# Nanobody changes against a Roseiflexus Mrr domain protein

The target is a type IV restriction endonuclease Mrr domain-containing protein from Roseiflexus.

Target sequence: MVKRSKPPDFERMAREAGYRITGIEQLRSNRWLLTLSDGNGRTVLVLAQARSLIGSADVQDLWELVRLRNPATGILLALDGSFSPTAHHTCAELRDQRLHLCTSLPSAAISAVEQSSANGAFASSR

Starting nanobody, numbered sequentially: QVQLVESGGGLVQAGGSLRLSCAASGSIYDANRVGWYRQAPGKQRELVAAILGYSLIVYADSVKGRFTLSRDNAKNTVYLQMNSLKPEDTAVYYCNVLTDEEYWGQGTQVTVSS

Computed backbone of the complex, before any changes:
Amino acid sequence: MVKRSKPPDFERMAREAGYRITGIEQLRSNRWLLTLSDGNGRTVLVLAQARSLIGSADVQDLWELVRLRNPATGILLALDGSFSPTAHHTCAELRDQRLHLCTSLPSAAISAVEQSSANGAFASSR
Amino acid sequence: QVQLVESGGGLVQAGGSLRLSCAASGSIYDANRVGWYRQAPGKQRELVAAILGYSLIVYADSVKGRFTLSRDNAKNTVYLQMNSLKPEDTAVYYCNVLTDEEYWGQGTQVTVSS
């Protein structure tokens, strides 16, 4: 396989954050598009990148995907790195509340008790 | 560095067709984004069509079904086939490539007369 030898464990990452994966597309050796579902049936689109620095052009790519697929939430996920100041600036200037820049998947428990229960709200840390 | 040279613009009647080409001086196979933006007078630059990664192609809603983006990796060239052109498509069209850096062509004028 030319793309990558070891892809990230997206299933574990999504499950731990309270999402179910409904689609994975590898766009490049270091770039994936994930489609997630939360417990309320809302779609979350994740553009995941294994790069040390994520810039403003990557934010633009997420925005175009969000406009195409109209998810409830779009996440630019930095797997191995961080966001440049220009990435944060670009995200703010687009004024699209669906866009988020993250270094880990945020919990699906935005307002859903069902999501919190599914993520182990009743599972004790034993 | 990647240099981008657009060609294929011009004047065309409404309902007509044009094919834009963008020749890159280096490989575009591993680009995060390869595509076309356009800017009409007095408007902001907008996405027309892009290949995101290997095979995902996105189009602006205003051009879906009329424009087709393709590329020839052996020639490091990206194409925009524009059919059923409308006066609203009049703009300067820019080739765009994102690798670790973002590259822009100088632009090619497309004018669609009514």

All structures and binding changes here are computed, not measured.

## N32D + R33S + E102Y

In CDR1, binder N32 hydrogen-bonds to target R28 and R31, and binder R33 forms a salt bridge with target D61; E102 in CDR3 has no steady contact. This candidate is predicted to bind more weakly than the running best, the starting nanobody. It has no reliable placement on the target. Losing the salt bridge may contribute, but no change is isolated.

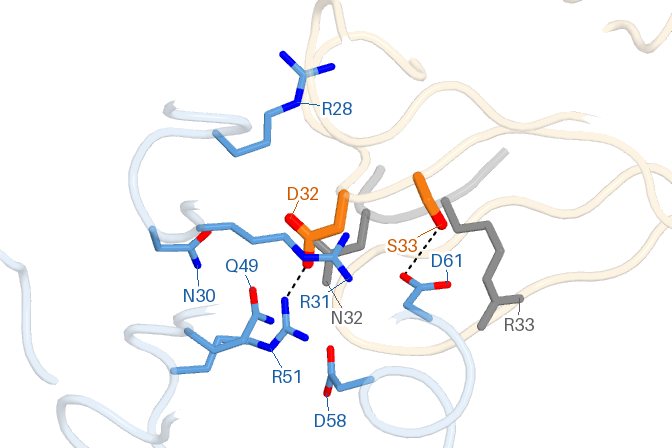
N32D + R33S near target R28, R31 and D61, with old side chains gray, new ones orange and target residues blue. Each close-up shows one of several predicted models, with close polar atoms joined by dashes; only those that persist from model to model count as bonds in the text.

## R33Q + G53E + T99M

Binder R33 pairs with target D61, while G53 in CDR2 grazes target L27 and R28, and T99 in CDR3 grazes target R51. The candidate ranks below the running best for predicted binding. Its position is uncertain, though glutamine, like serine, lacks the charge to pair with D61.

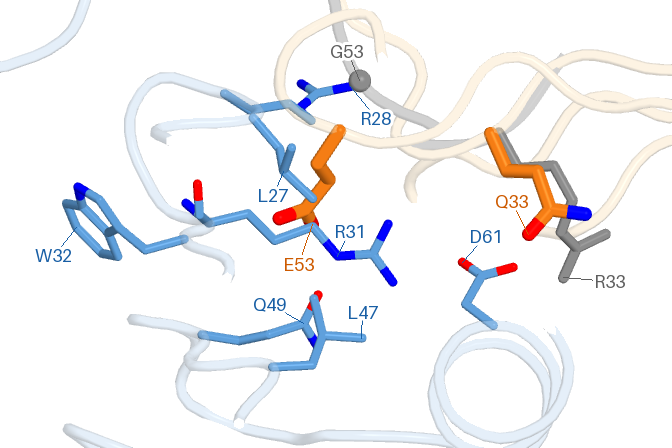
R33Q + G53E laid onto the earlier pose, near target L27, R28 and D61.

## N32S + L56A

Binder N32 lies against target R28 and R31, and L56 in CDR2 rests on target L27. With both shortened, predicted affinity decreases. No dependable pose emerges; smaller side chains plausibly cover too little of the target.

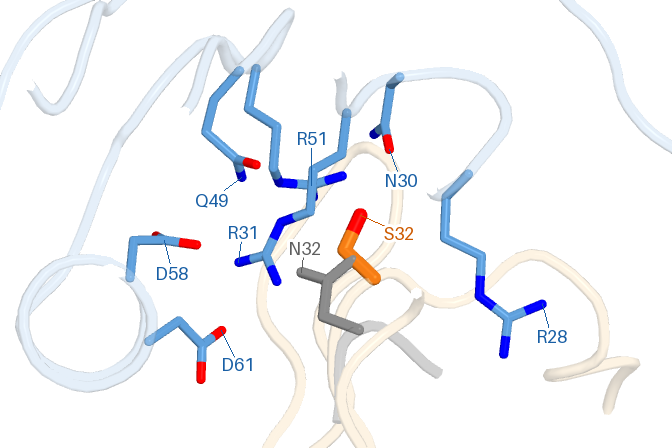
N32S near target R28 and R31.

## G53K

Binder G53 sits at the edge of target L27 and R28. The predicted effect of lysine here is detrimental, and the complex becomes uncertain. Since the glutamate candidate also lost, limited room or a need for glycine's flexibility seems likelier than charge alone.

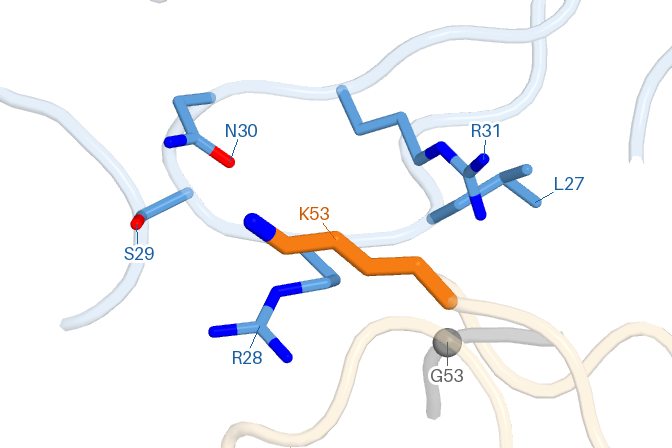
G53K laid onto the earlier pose, near target L27 and R28.

## Y54E

Binder Y54 in CDR2 lies against target L27 and R28 and shares a backbone hydrogen bond with L27. The predicted consequence is greatly strengthened binding, and Y54E becomes the running best.

E54 itself only brushes those residues. CDR1 rearranges: binder Y29 gains a backbone hydrogen bond to target R28, and binder D30 one to the backbone of target S29, while D30 and N32 lose theirs to R28. An acid near the positive R28 may be favorable, but the contacts do not explain so large a gain.

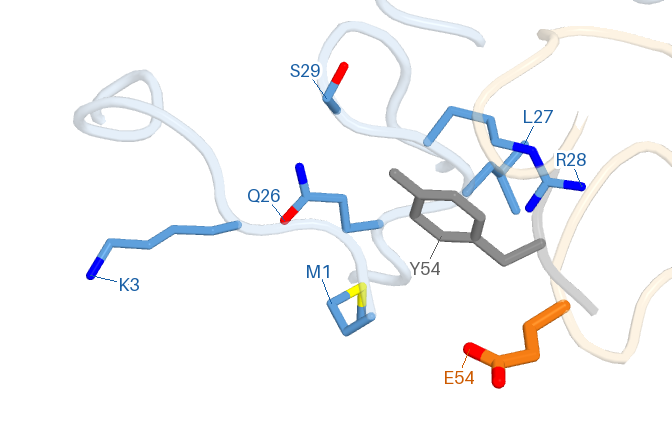
Y54E near target L27 and R28.

## L52V

Binder L52 in CDR2 rests against D61 and L65 on a target helix. This candidate is expected to bind far more weakly than the running best. It finds no clear pose, perhaps because the shorter valine cannot reach the helix.

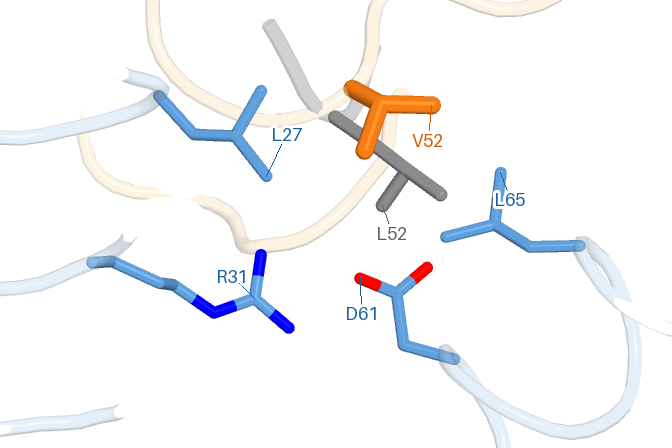
L52V near target D61 and L65.

## Y29A + L52F

Binder Y29 holds target R28 through a backbone hydrogen bond, and L52 meets target D61 and L65. The pair ranks far below the running best for predicted binding.

A29 keeps its bond, and F52 adds target E64. The binder shifts, bringing framework Y37 to target E64 and framework L47 to target L68, while binder D30 loses target R28 and S29. The helix contacts may not repay that loss.

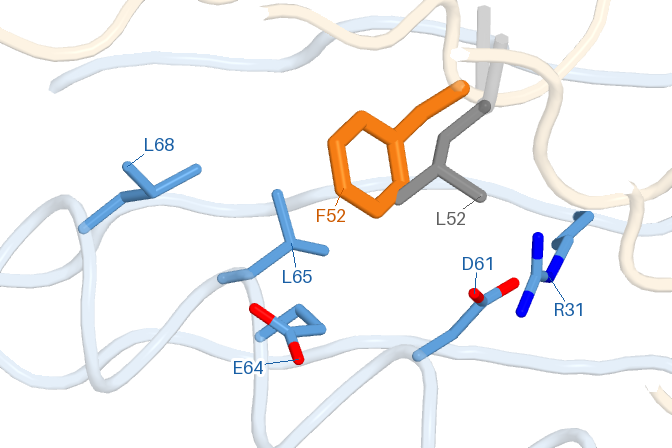
L52F near target D61, E64 and L65.

## E54M + E102V

Binder E54 lightly touches target L27 and R28, and E102 skims target A57. With both acids replaced, predicted affinity falls sharply. No trustworthy pose remains. Negative charge may matter near the target's arginines, though either change could be responsible.

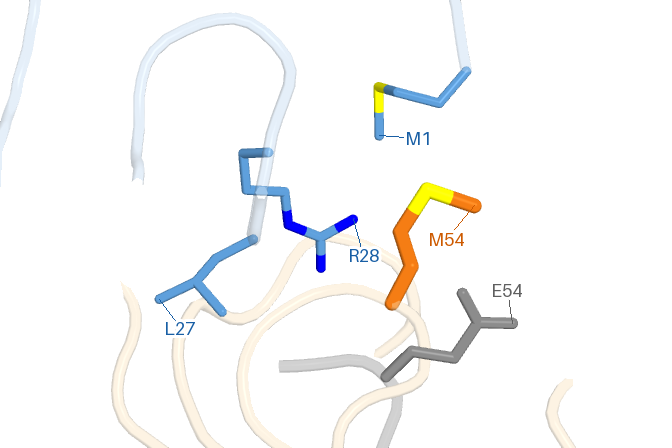
E54M near target L27 and R28.

## L52F

This candidate changes only binder L52, which contacts target D61 and L65. The computed verdict is strongly detrimental.

F52 keeps both contacts, but the binder again shifts toward target E64 and L68, and its D30 lets go of target R28 and S29. The loss therefore does not require Y29A. In this background, the ring seems to displace CDR1 from a useful position.

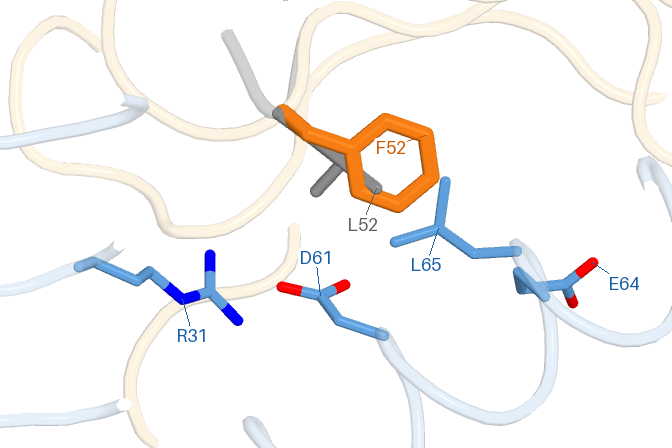
L52F near target D61, E64 and L65.

## Y29D + R33K + E54N

Binder Y29 bonds to target R28, R33 engages both target D61 and the backbone of A57, and E54 borders target L27 and R28. The predicted consequence is much weaker binding, with no settled pose. Lysine keeps the charge but lacks arginine's broad hydrogen-bonding head, and asparagine removes the acid at 54; either could matter, as could Y29D.

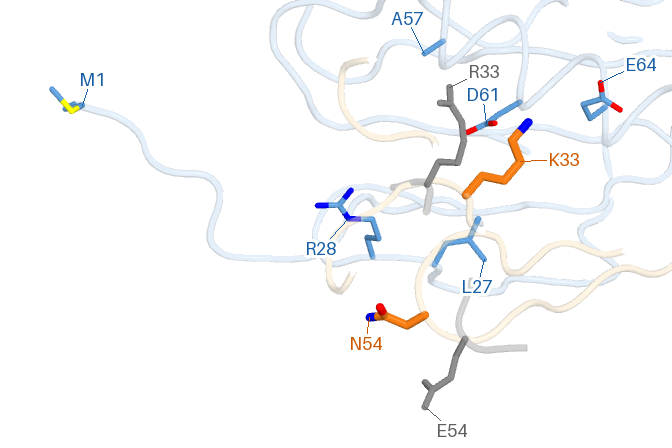
R33K + E54N near target R28, A57 and D61.

## N32L + V58I

Binder N32 hydrogen-bonds to target N30 and lies against target R31, while V58 in CDR2 touches target E64. This candidate is predicted to bind more strongly and becomes the running best, with Y54E retained.

L32 nestles against target R28, R31 and R51, and I58 reaches target L68. Binder E54 gains a backbone hydrogen bond with target L27. Arginine stems offer nonpolar surface that could suit leucine, and isoleucine suits L68, but the credit cannot be divided.

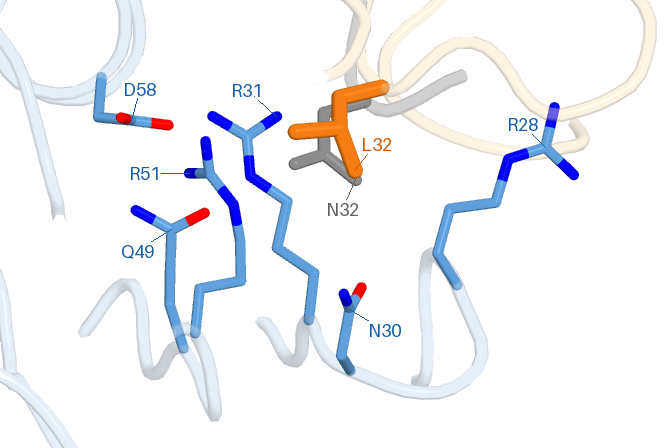
N32L near target R28, R31 and R51.

## Y29A

Binder Y29 contacts target R28 through a backbone hydrogen bond. With alanine there, predicted binding ranks about level with the running best, which stays unchanged. The bond survives, although neighboring D30 loses its own to R28. The ring appears dispensable.

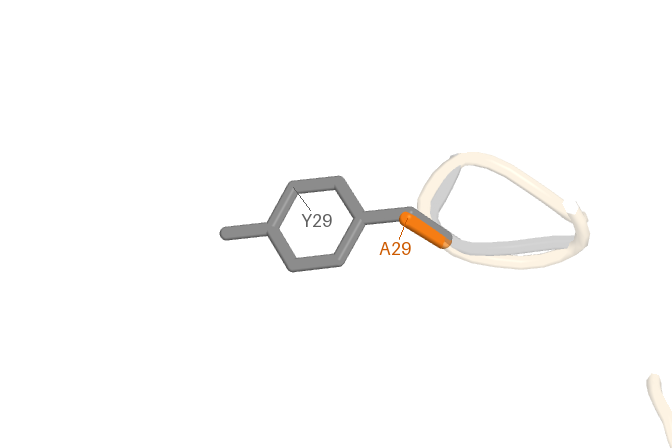
Y29A, with no target residue close enough to be drawn.

## L56Y

Binder L56 lies against L27 on a target strand. As a result of this change, predicted affinity decreases.

Y56 touches target E25, L27 and L33 and hydrogen-bonds to target R69. Meanwhile, binder D30 and L32 lose contact with target R28, and L32 loses its backbone bond to target R31. The larger side chain may gain its contacts at CDR1's expense.

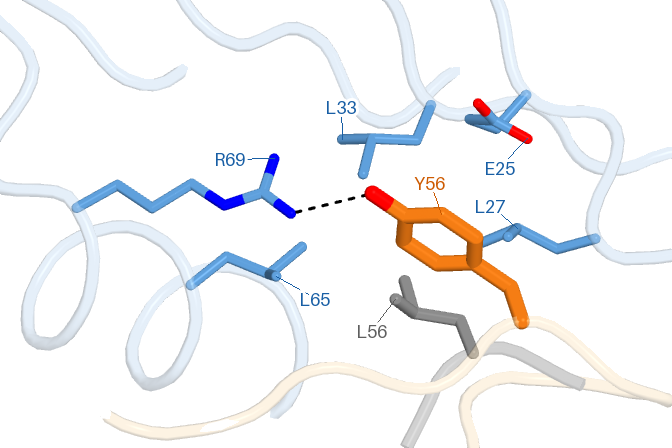
L56Y near target E25, L27, L33 and R69.

## D30H + A31N + R33I

Binder D30 and A31 make backbone hydrogen bonds to target R28, while R33 holds target A57 and D61. The predicted effect is severely detrimental, and the binder cannot be placed reliably. Isoleucine cannot form the salt bridge, though the neighboring changes may also disturb the loop.

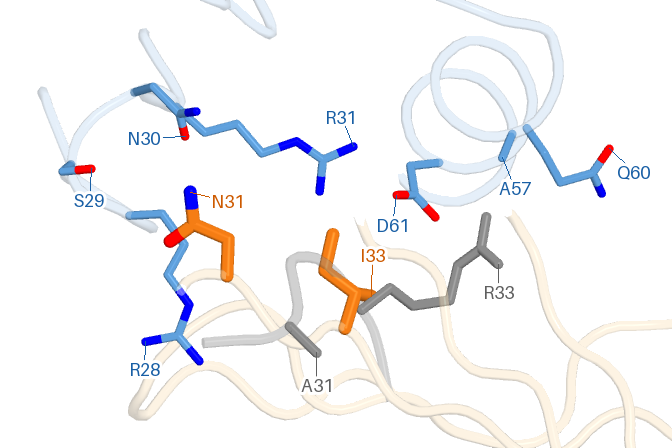
A31N + R33I laid onto the earlier pose, near target R28, A57 and D61.

## L32W

Binder L32 sits among target R28, R31 and R51. The modelled consequence of tryptophan here is greatly weakened binding. No credible pose is found, suggesting that the ring system is too bulky for this spot.

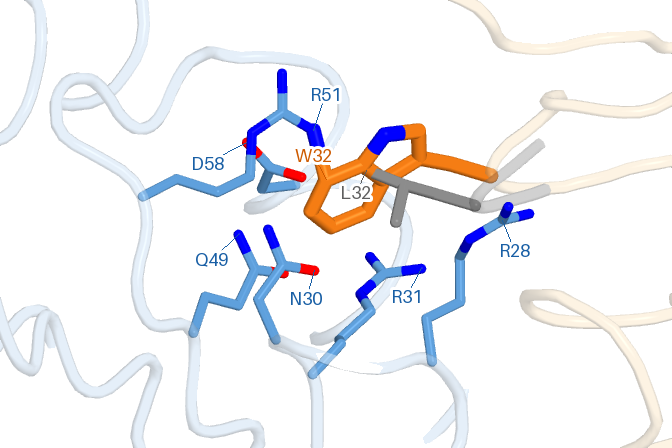
L32W near target R28, R31 and R51.

## Y29F + L52F + T99I

Binder Y29 bonds to target R28, L52 rests on target L65, and T99 skims target R51. This candidate is predicted to bind more strongly than the running best and takes its place.

F29 keeps the backbone bond, F52 spans target E64, L65 and L68, and I99 grazes target A57. The pose shifts, with binder L32 leaving target R28 for A57 and D58. L52F lost heavily before; L32 and I58 may now accommodate the shift, or the accompanying changes may supply the gain.

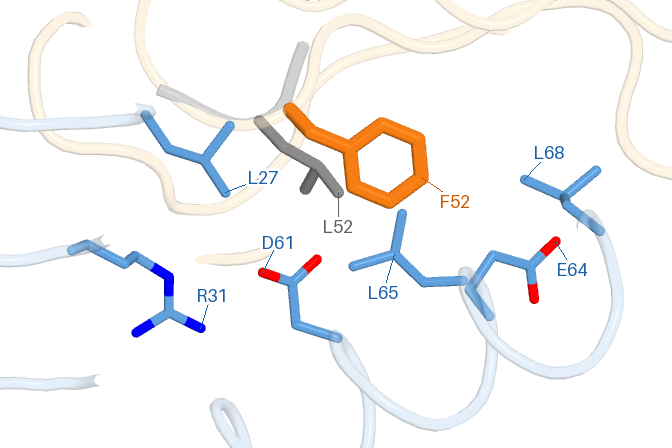
L52F near target E64, L65 and L68.

## F29L + I58T + I99N

Binder F29 bonds to target R28, I58 meets target L68, and I99 brushes target A57. The candidate ranks lower for predicted binding, so the running best stands. All three contacts persist and do not explain the loss, although polar threonine may suit L68 less well than isoleucine.

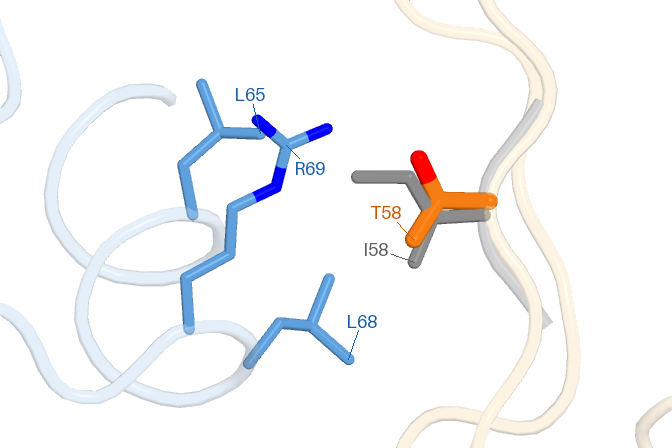
I58T near target L65, L68 and R69.

## What the target wants

The best design carries Y29F + N32L + L52F + Y54E + V58I + T99I. It has a confidently modelled interface and is predicted to bind far more strongly than the start.

Final nanobody: QVQLVESGGGLVQAGGSLRLSCAASGSIFDALRVGWYRQAPGKQRELVAAIFGESLIIYADSVKGRFTLSRDNAKNTVYLQMNSLKPEDTAVYYCNVLIDEEYWGQGTQVTVSS

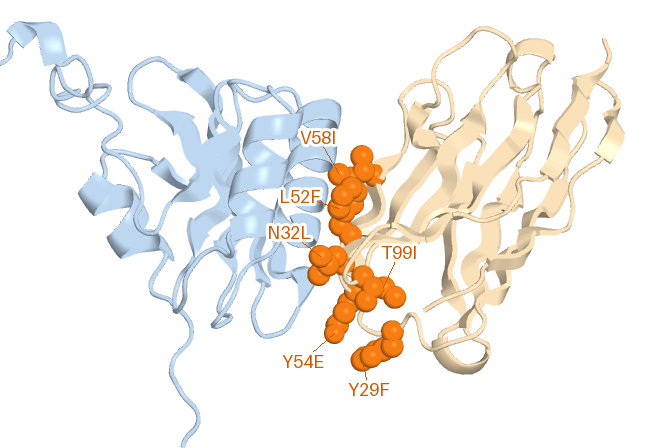
The final complex, target pale blue and binder pale orange, with side chains that differ from the start as orange spheres.

Along the target's strands, the predictions favor backbone hydrogen bonds from binder 29 and 31 to R28, and glutamate at binder 54. Y54E is the only single change to bring a gain, and in the final model E54 forms a salt bridge with target R28. Binder L56 covers target E25 and L27, while L32 sits against target R31, A57 and D58. Framework R71 lies close to target R28, an untested like-charge pairing.

On the helical surface, they favor keeping binder R33 paired with target D61; every candidate replacing it loses, although each carries other changes. Nonpolar binder residues supply most of the rest: F52 over target E64, L65 and L68, L47 and I58 against L68, and L98 against A57, Q60 and D61. Binder Y37 adds a hydrogen bond to target E64.

The predictions disfavor tryptophan at binder 32, valine at 52, lysine in place of G53 and tyrosine at 56. Phenylalanine at 52 is favored only in the final combination, so it should not be transferred alone.